# Nanobody variants against PTS lactose/cellobiose transporter subunit IIA

Target, PTS lactose/cellobiose transporter subunit IIA: MELETIIFELISQAGNAKSMMFEALDEIKSGHIEKSRQIMKEASTELNKAHNAQTKLIQSEINGDKVDVSLLLIHAQDHLMSAVQTEDMIQILIEQQSQINELKKGRE

Starting nanobody (VHH): QLQLVESGGGLVQAGGSMRLSCAASGSISNDWTGWHRQAPGKQRELVAAILGDRIGYDDSVKGRFTISRDNTKNTVYLQMNSLKVEDTAVYYCARFDWLGDGFQYWGQGTQVTVSS

Co-folded model of the target and the binder:
């Protein structure tokens, strides 16, 4: 698999995961807790694919194959790390929203 | 906000050819644009992508499929040759906001069916 294809897979997987995580947050705001958690599970699966693609690059370098580092690869990695951070923060927000939803039920 | 509309799918016999089009409502010259496919019972997978002058293909389609872009029409094409029954899937156009929010935007998809 050529470096460009690996970079493009990483970009697609990071972008898709980030979009899914915000969709999951929207679902819990609408009271759909189970759907929100399922979407987060799918987003986490997508991020794992992106990590696997990055791991292939790292293993190639450890095994003595050169890996050309470009601004394209660096920026793709920035998007992956942003998606990883987003996962952590969205999971916290979903838990807090769940508690807010329960408190609102108690006041109605 | 950015809309992507796929067209060109349909039924074709194995060994045949087909061209898919993805028309965008805005400029795509500086964005990652790609074709994905999802076969029945399988996960969606990247088929081909273009970013500026850089192009990447999945190994399963390399040599048979060609991605290209027309910036004056904000349209990305997927020329599919030597089609196999295994290429049967819903094909999706996607755009990744490479220089912006980092979200991926999807079209609605177009069905490609390859019969033996």
């Amino acid at each position: 698999m050529e470096l460009e294809t690996i970079i493009f897979e990483l970009i697609s997987q990071a972008g898709n995961a980030k979009s899914m995580m915000f969709e999951a947050l929207d679902e819990i705001k609408s009271g759909h807790i189970e759907k929100s958690r399922q979407i987060m599970k799918e987003a986490s699966t997508e991020l794992n694919k992106a990590h696997n693609a990055q791991t292939k690059l790292i293993q190639s370098e450890i095994n003595g194959d050169k890996v050309d580092v470009s601004l394209l690869l660096i920026h793709a990695q920035d998007h992956l790390m942003s998606a990883v951070q987003t996962e952590d923060m969205i999971q916290i927000l979903i838990e807090q929203q769940s508690q807010i939803n329960e408190l609102k039920k108690g006041r109605e | 906000q950015l809309q992507l509309v796929e067209s060109g799918g349909g039924l074709v016999q194995a060994g045949g050819s087909m061209r898919l089009s993805c028309a965008a409502s805005g400029s795509i010259s500086n964005d990652w644009t790609g074709w994905h496919r999802q076969a029945p019972g399988k996960q969606r997978e990247l088929v081909a992508a273009i970013l500026g002058d850089r192009i990447g293909y999945d190994d399963s389609v390399k040599g048979r499929f060609t991605i290209s872009r027309d910036n004056t029409k904000n349209t990305v094409y997927l020329q599919m040759n030597s089609l196999k029954v295994e290429d049967t899937a819903v094909y999706y156009c996607a755009r990744f906001d490479w220089l912006g929010d980092g979200f991926q935007y999807w079209g609605q998809g177009t069905q490609v069916t390859v019969s033996s």

The site is mostly helical. At its center, target Phe8, Ile11, Ser12, Gly15 and Asn16 form an uncharged strip, with Glu2, Glu4 and Glu9 toward one end and Lys18, Ser19 and Phe22 toward the other. Target Leu72, His75 and His79 lie alongside. The nanobody meets this surface with all three CDRs and several framework residues. Numbering is sequential along each chain and follows no antibody scheme.

All structures and binding changes described here are computed, not measured. Each design carries one edit to the incumbent, the best design up to that point, and is compared with it.

## F96Y

Against the incumbent, the F96Y design loses on predicted affinity. Binder Phe96, in CDR3, rests against target Ile11, Gly15 and His79. Tyrosine adds a hydroxyl that may be hard to accommodate in this largely nonpolar spot, although the modelled complex is too uncertain to confirm it.

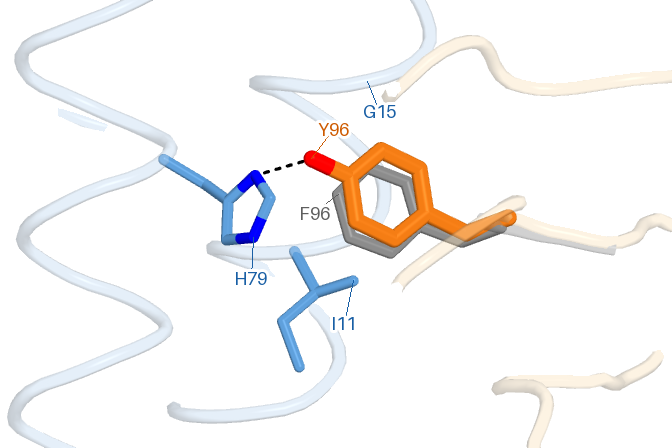
F96Y near target Ile11, Gly15 and His79, with the old side chain in gray, the new one in orange and target residues in blue. Only one of the repeated predictions is pictured each time, with dashes for its possible hydrogen bonds; some don't hold up in repeat predictions, and the text doesn't count them.

## Q104H

With Q104H, interaction with the target is expected to be disfavored. Binder Gln104, in CDR3, lies over target Ser12, Gly15 and Asn16, hydrogen-bonding to Ser12 through its side chain and to Ser19 through its backbone. The histidine cannot be placed reliably. Its rigid ring may follow the helix surface less well than a flexible chain does.

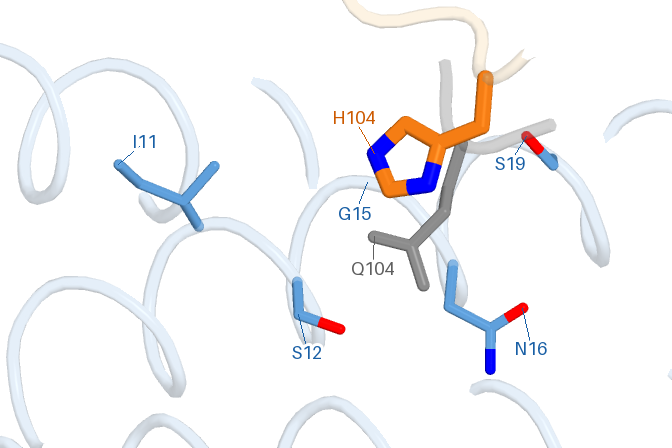
Q104H beside target Ser12, Gly15, Asn16 and Ser19.

## R54K

Applied to the incumbent, R54K is modelled as roughly binding-neutral. Binder Arg54, in CDR2, forms a salt bridge with target Glu4 and leans against Glu4 and Leu72. Lysine reproduces these contacts, suggesting that either long cationic side chain serves. The incumbent keeps its arginine.

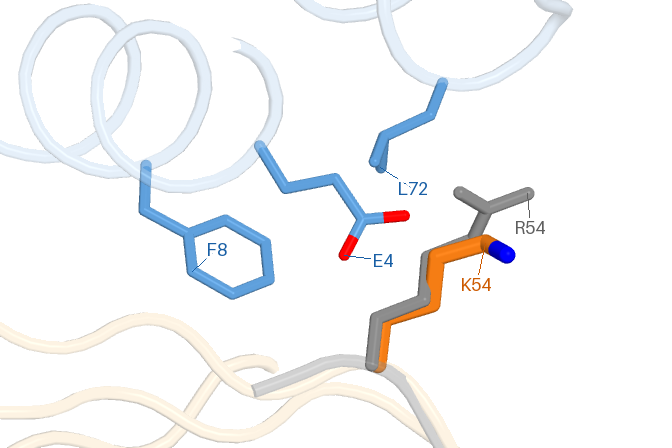
R54K with target Glu4, Phe8 and Leu72.

## G102S

G102S, compared with the incumbent, is predicted to reduce affinity for the target. Binder Gly102, in CDR3, only grazes target Gly15, Lys18 and His79. No dependable structure emerges for the serine design, but a side chain here could crowd the interface or restrict a loop shape that glycine permits.

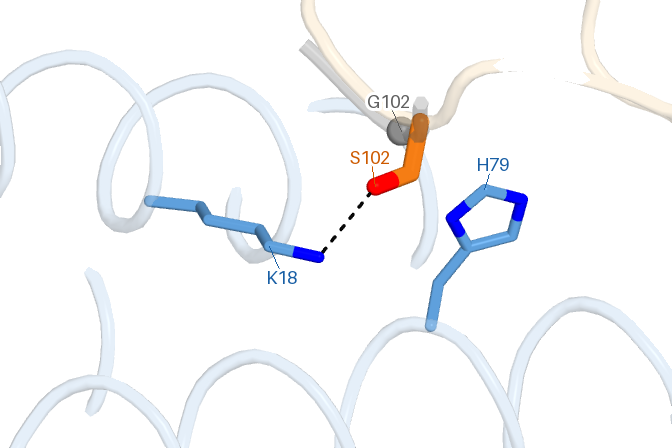
G102S near target Lys18 and His79.

## A49M

The A49M design loses to the incumbent on computed affinity. Binder Ala49, in CDR2, already reaches target Phe8 with only a methyl group for a side chain. Methionine is probably too long for that space, though its position remains unresolved.

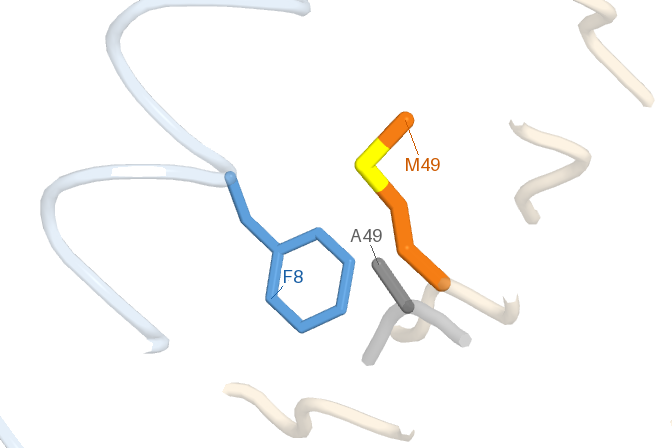
A49M next to target Phe8.

## G56E

Under G56E, the predicted interaction is strongly disfavored. Binder Gly56, in CDR2, makes glancing contact with target Thr5 and Phe8. The variant has no trustworthy binding pose. Glutamate plausibly brings both unwanted bulk and a negative charge to the acidic start of the target helix.

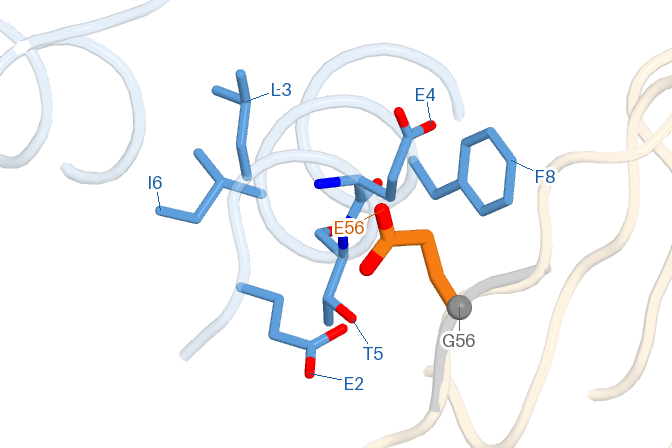
G56E laid onto the earlier design's pose, near target Glu2, Glu4, Thr5 and Phe8.

## Y57W

Applied to the incumbent, Y57W disfavors predicted binding. Binder Tyr57, in CDR2, hydrogen-bonds to target Thr5 through its backbone, which tryptophan could in principle also do. The new complex is uncertain, and the contacts do not explain the loss.

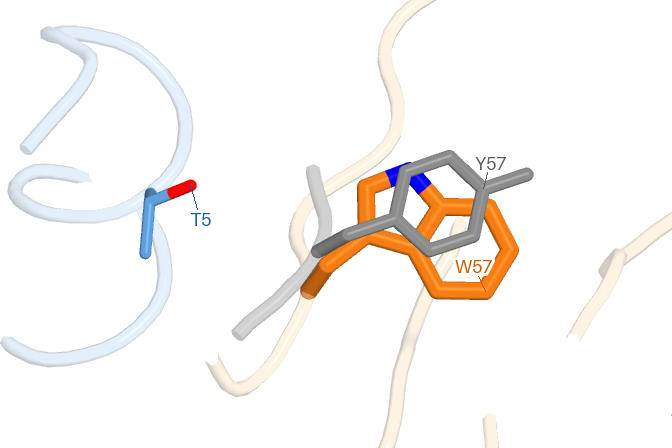
Y57W beside target Thr5.

## G100S

G100S is predicted to reduce affinity relative to the incumbent. Binder Gly100, in CDR3, just brushes target His79, and the serine design yields no reliable arrangement. With so little direct contact at stake, the cost may lie in the conformation of the loop.

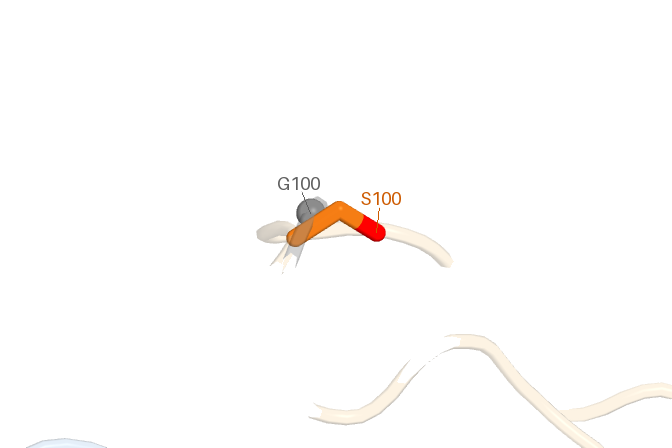
G100S, with no target residue close enough to be drawn.

## Q104L

Against the incumbent, the Q104L design wins on predicted affinity. Leucine gives up the glutamine's hydrogen bond to target Ser12 but still covers Ser12, Gly15 and Asn16 and keeps the backbone bond to Ser19. A new hydrogen bond joins its backbone to that of target Gly15, and binder Phe103 gains contact with target Ser19.

Glycine leaves a shallow hollow on a helix, and an aliphatic side chain may settle there better than polar glutamine or histidine. The Q104L design becomes the incumbent.

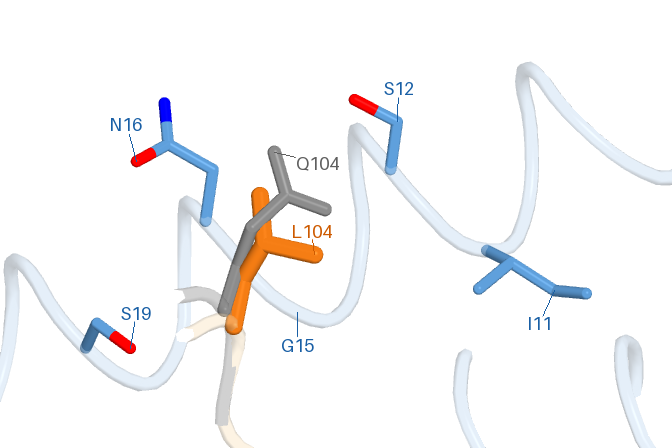
Q104L against target Ser12, Gly15, Asn16 and Ser19.

## F103S

With F103S, interaction with the target is expected to be disfavored. The ring of binder Phe103, in CDR3, lies against target Lys18, Ser19 and Phe22, whereas serine scarcely reaches them. The loss of nonpolar contact with the Phe22 ring and the aliphatic stem of Lys18 is the likely cause.

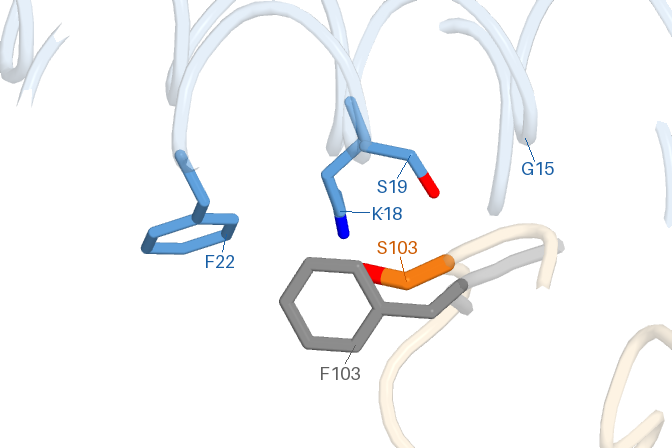
F103S with target Gly15, Lys18, Ser19 and Phe22.

## G102S on the Q104L background

Applied to the new incumbent, G102S again disfavors modelled binding. Binder Ser102 forms a hydrogen bond to target His79, which glycine only skims, but its neighbors lose contacts. Binder Asp101 and Leu104 give up their backbone bonds to target Lys18 and Gly15, respectively, and binder Phe103 leaves target Ser19. The added bond appears not to repay the disturbance to the loop.

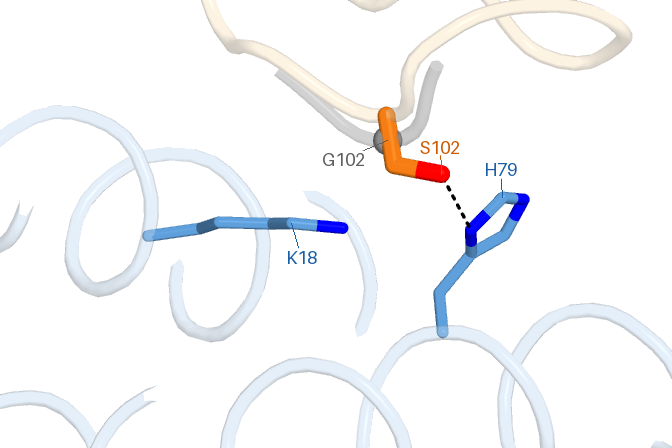
G102S on the Q104L background, near target Lys18 and His79.

## G102H

G102H, compared with the incumbent, is predicted to lower affinity. Histidine puts a ring where the binder's glycine passes close to target Lys18 and His79, and the resulting complex is poorly defined. Together with the serine designs, this suggests that position 102 has little tolerance for a side chain.

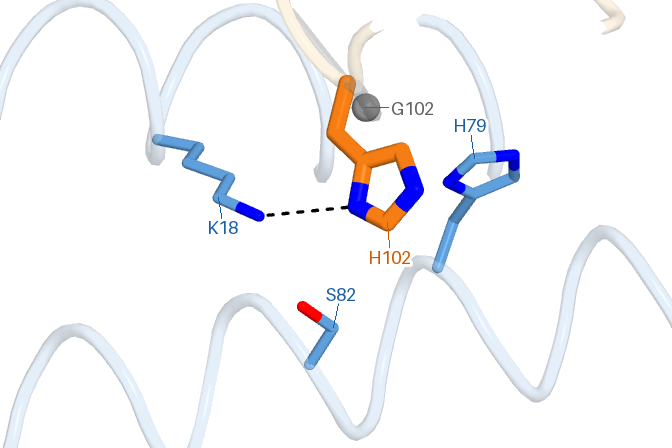
G102H near target Lys18, His79 and Ser82.

## W98Y

The W98Y design roughly ties with the incumbent on computed affinity. Binder Trp98, in CDR3, contacts target Ile11, Leu72 and His75 and bonds to His75 through its backbone. Tyrosine retains all of this, adds contact and a backbone bond with target His79, and hydrogen-bonds to the main chain of target Leu72 and Ala76. These bonds may only offset the smaller ring and the cost of taking a hydroxyl out of water. The edit is not carried forward.

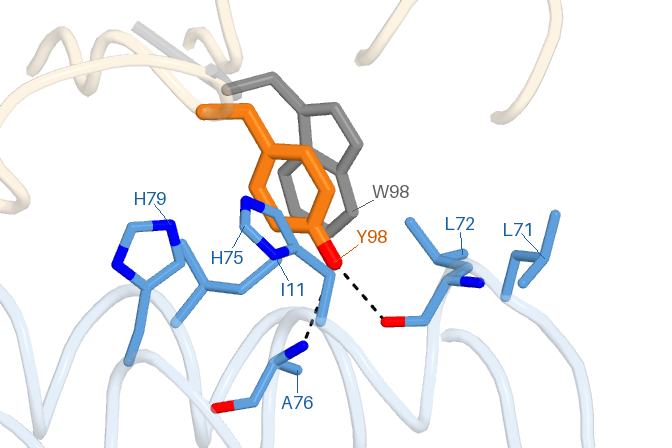
W98Y among target Ile11, Leu72, His75, Ala76 and His79.

## W32M

Under W32M, the predicted interaction is favored. Binder Trp32, in CDR1, touches target Phe8, Ile11 and Ser12. Methionine keeps only Phe8 and Ile11, and binder His36 loses its hydrogen bond to target Ser12. The contacts alone therefore do not explain the gain, though a flexible nonpolar chain may fit this patch better than a bulky indole. The incumbent is now W32M+Q104L.

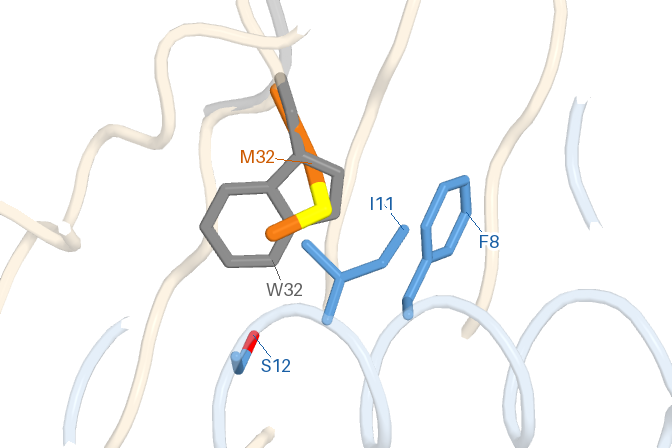
W32M against target Phe8, Ile11 and Ser12.

## W98E

Applied to the incumbent, W98E favors predicted binding. Glutamate relinquishes the tryptophan's contacts with target Ile11 and Leu72, stays against His75, and hydrogen-bonds to His75 and His79 through its side chain. A carboxylate is a good acceptor for histidine NH groups, which may underlie the gain.

Other shifts could also matter. Binder Met32 reaches target Ser12 and binder Asp59 bonds to the backbone of target Met1, while binder Asp101 and Leu104 lose their backbone bonds to target Lys18 and Ser19, respectively. The incumbent becomes W32M+W98E+Q104L.

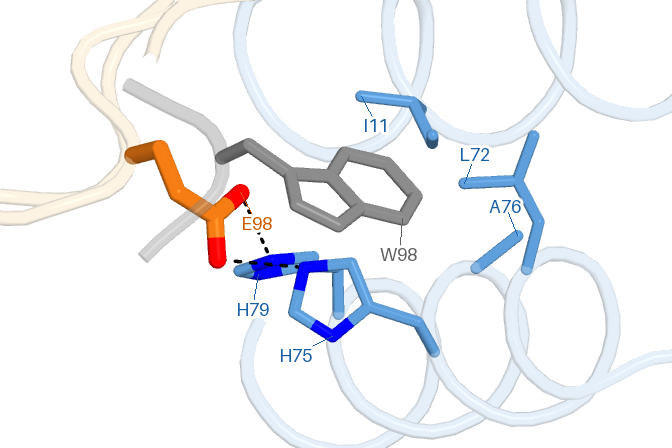
W98E with target Ile11, Leu72, His75 and His79.

## I55T

I55T, compared with the incumbent, is predicted to leave affinity about the same. In this CDR2 position, isoleucine and threonine alike make only marginal contact with target Glu4 and Phe8, so the change in polarity probably matters little. Isoleucine is retained.

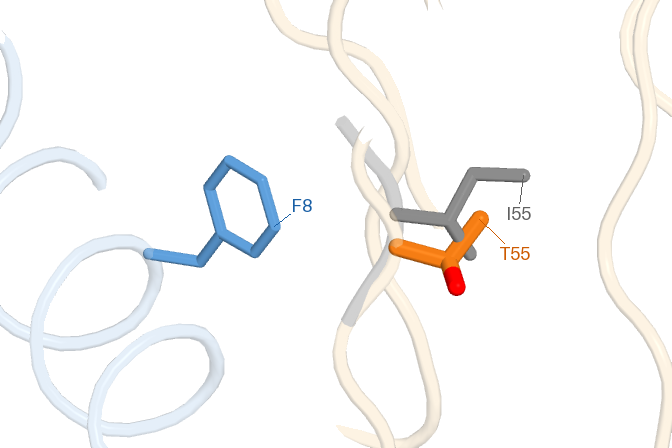
I55T near target Phe8.

## F96H

Against the incumbent, the F96H design loses on modelled affinity. Histidine keeps the phenylalanine's contacts with target Ile11 and His79 but no longer reaches Gly15. Binder Leu104 recovers its backbone bond to target Ser19, apparently without making up the difference. The smaller, more polar ring seems a poorer match for this surface.

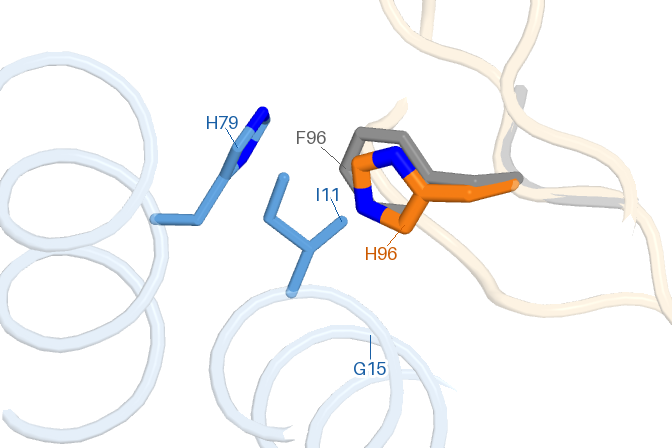
F96H beside target Ile11, Gly15 and His79.

## L51V

With L51V, interaction with the target is expected to be strongly disfavored. Binder Leu51, in CDR2, sits against target Phe8, as does valine. Elsewhere, binder Glu98 loses its hydrogen bond to target His79, and binder Leu104 regains its backbone bond to target Ser19. The shorter, beta-branched valine may enclose the Phe8 ring less well, but the contacts do not fully account for so large a drop.

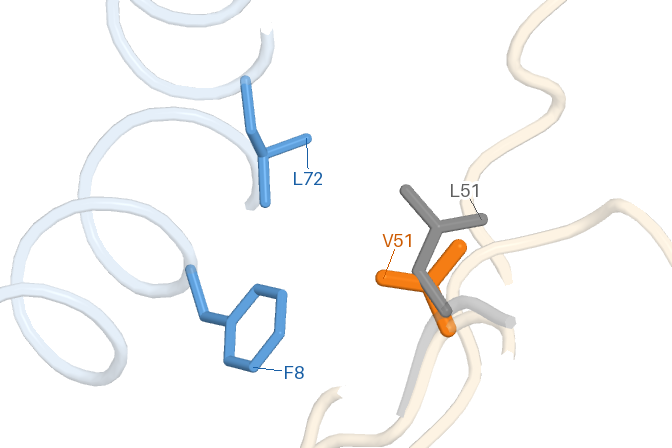
L51V with target Phe8 and Leu72.

## F96T

Applied to the incumbent, F96T disfavors computed binding. Threonine loses target Gly15 and hardly meets Ile11 or His79. Binder Glu98 no longer rests against target His75 and binder Asp59 loses its bond to target Met1, although backbone bonds from binder Asp101 and Leu104 to target Lys18 and Ser19 return. Tyrosine, histidine and threonine all fall short at position 96, which points to a preference for a fully nonpolar ring.

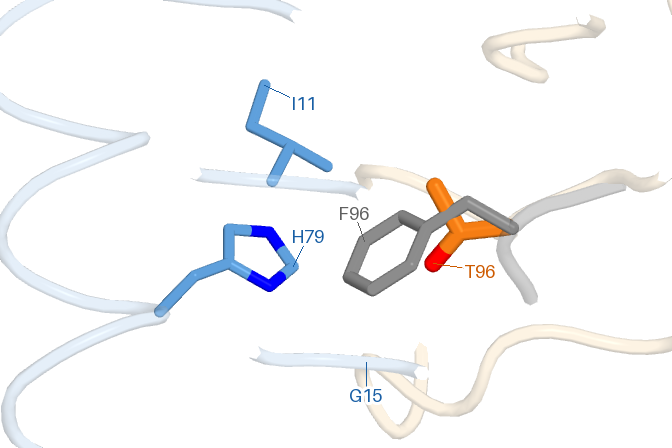
F96T near target Ile11, Gly15 and His79.

## W32M+W98E+Q104L

The best design of the series is W32M+W98E+Q104L. Its predicted binding is far better than that of the starting nanobody, and its interface is modelled with moderate confidence.

Final sequence: QLQLVESGGGLVQAGGSMRLSCAASGSISNDMTGWHRQAPGKQRELVAAILGDRIGYDDSVKGRFTISRDNTKNTVYLQMNSLKVEDTAVYYCARFDELGDGFLYWGQGTQVTVSS

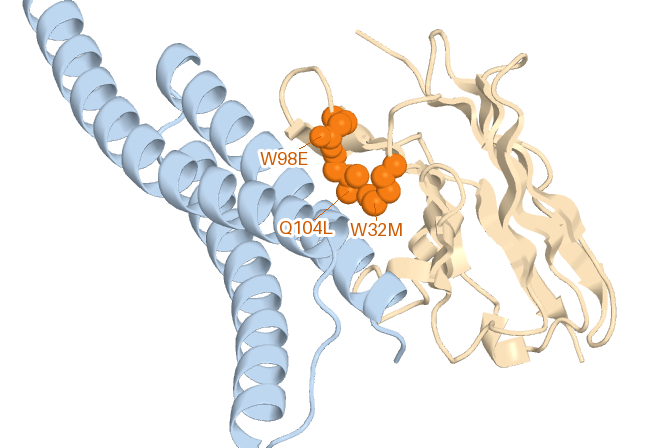
The whole final complex, with the target in pale blue, the binder in pale orange and the side chains changed by W32M+W98E+Q104L as orange spheres.

## What the predictions favor

At the center of the interface, the predictions favor nonpolar side chains of well-matched size. Binder Met32, Leu46, Ala49 and Leu51 gather around target Phe8. Binder Phe96 and Leu104 cover the helix face from target Ile11 to Asn16, and the ring of binder Phe103 extends that cover to target Phe22.

Polar partners suit the margins. Glutamate at binder position 98, facing target His75 and His79, is preferred to tryptophan, and either arginine or lysine at position 54 pairs with target Glu4. Framework Gln43, Asp59, Lys62 and Trp106 make further polar contacts, but no design tests their contribution.

The predictions argue against enlarging binder Ala49 or Tyr57, shortening Leu51, placing histidine at 104, or exchanging Phe96 or Phe103 for more polar residues. They also favor keeping glycine at binder positions 56, 100 and 102, however little these touch the target, with glutamate at 56 especially costly. An extra hydrogen bond is a poor guide by itself, since its predicted value appears to depend on how well the surrounding residues still fit.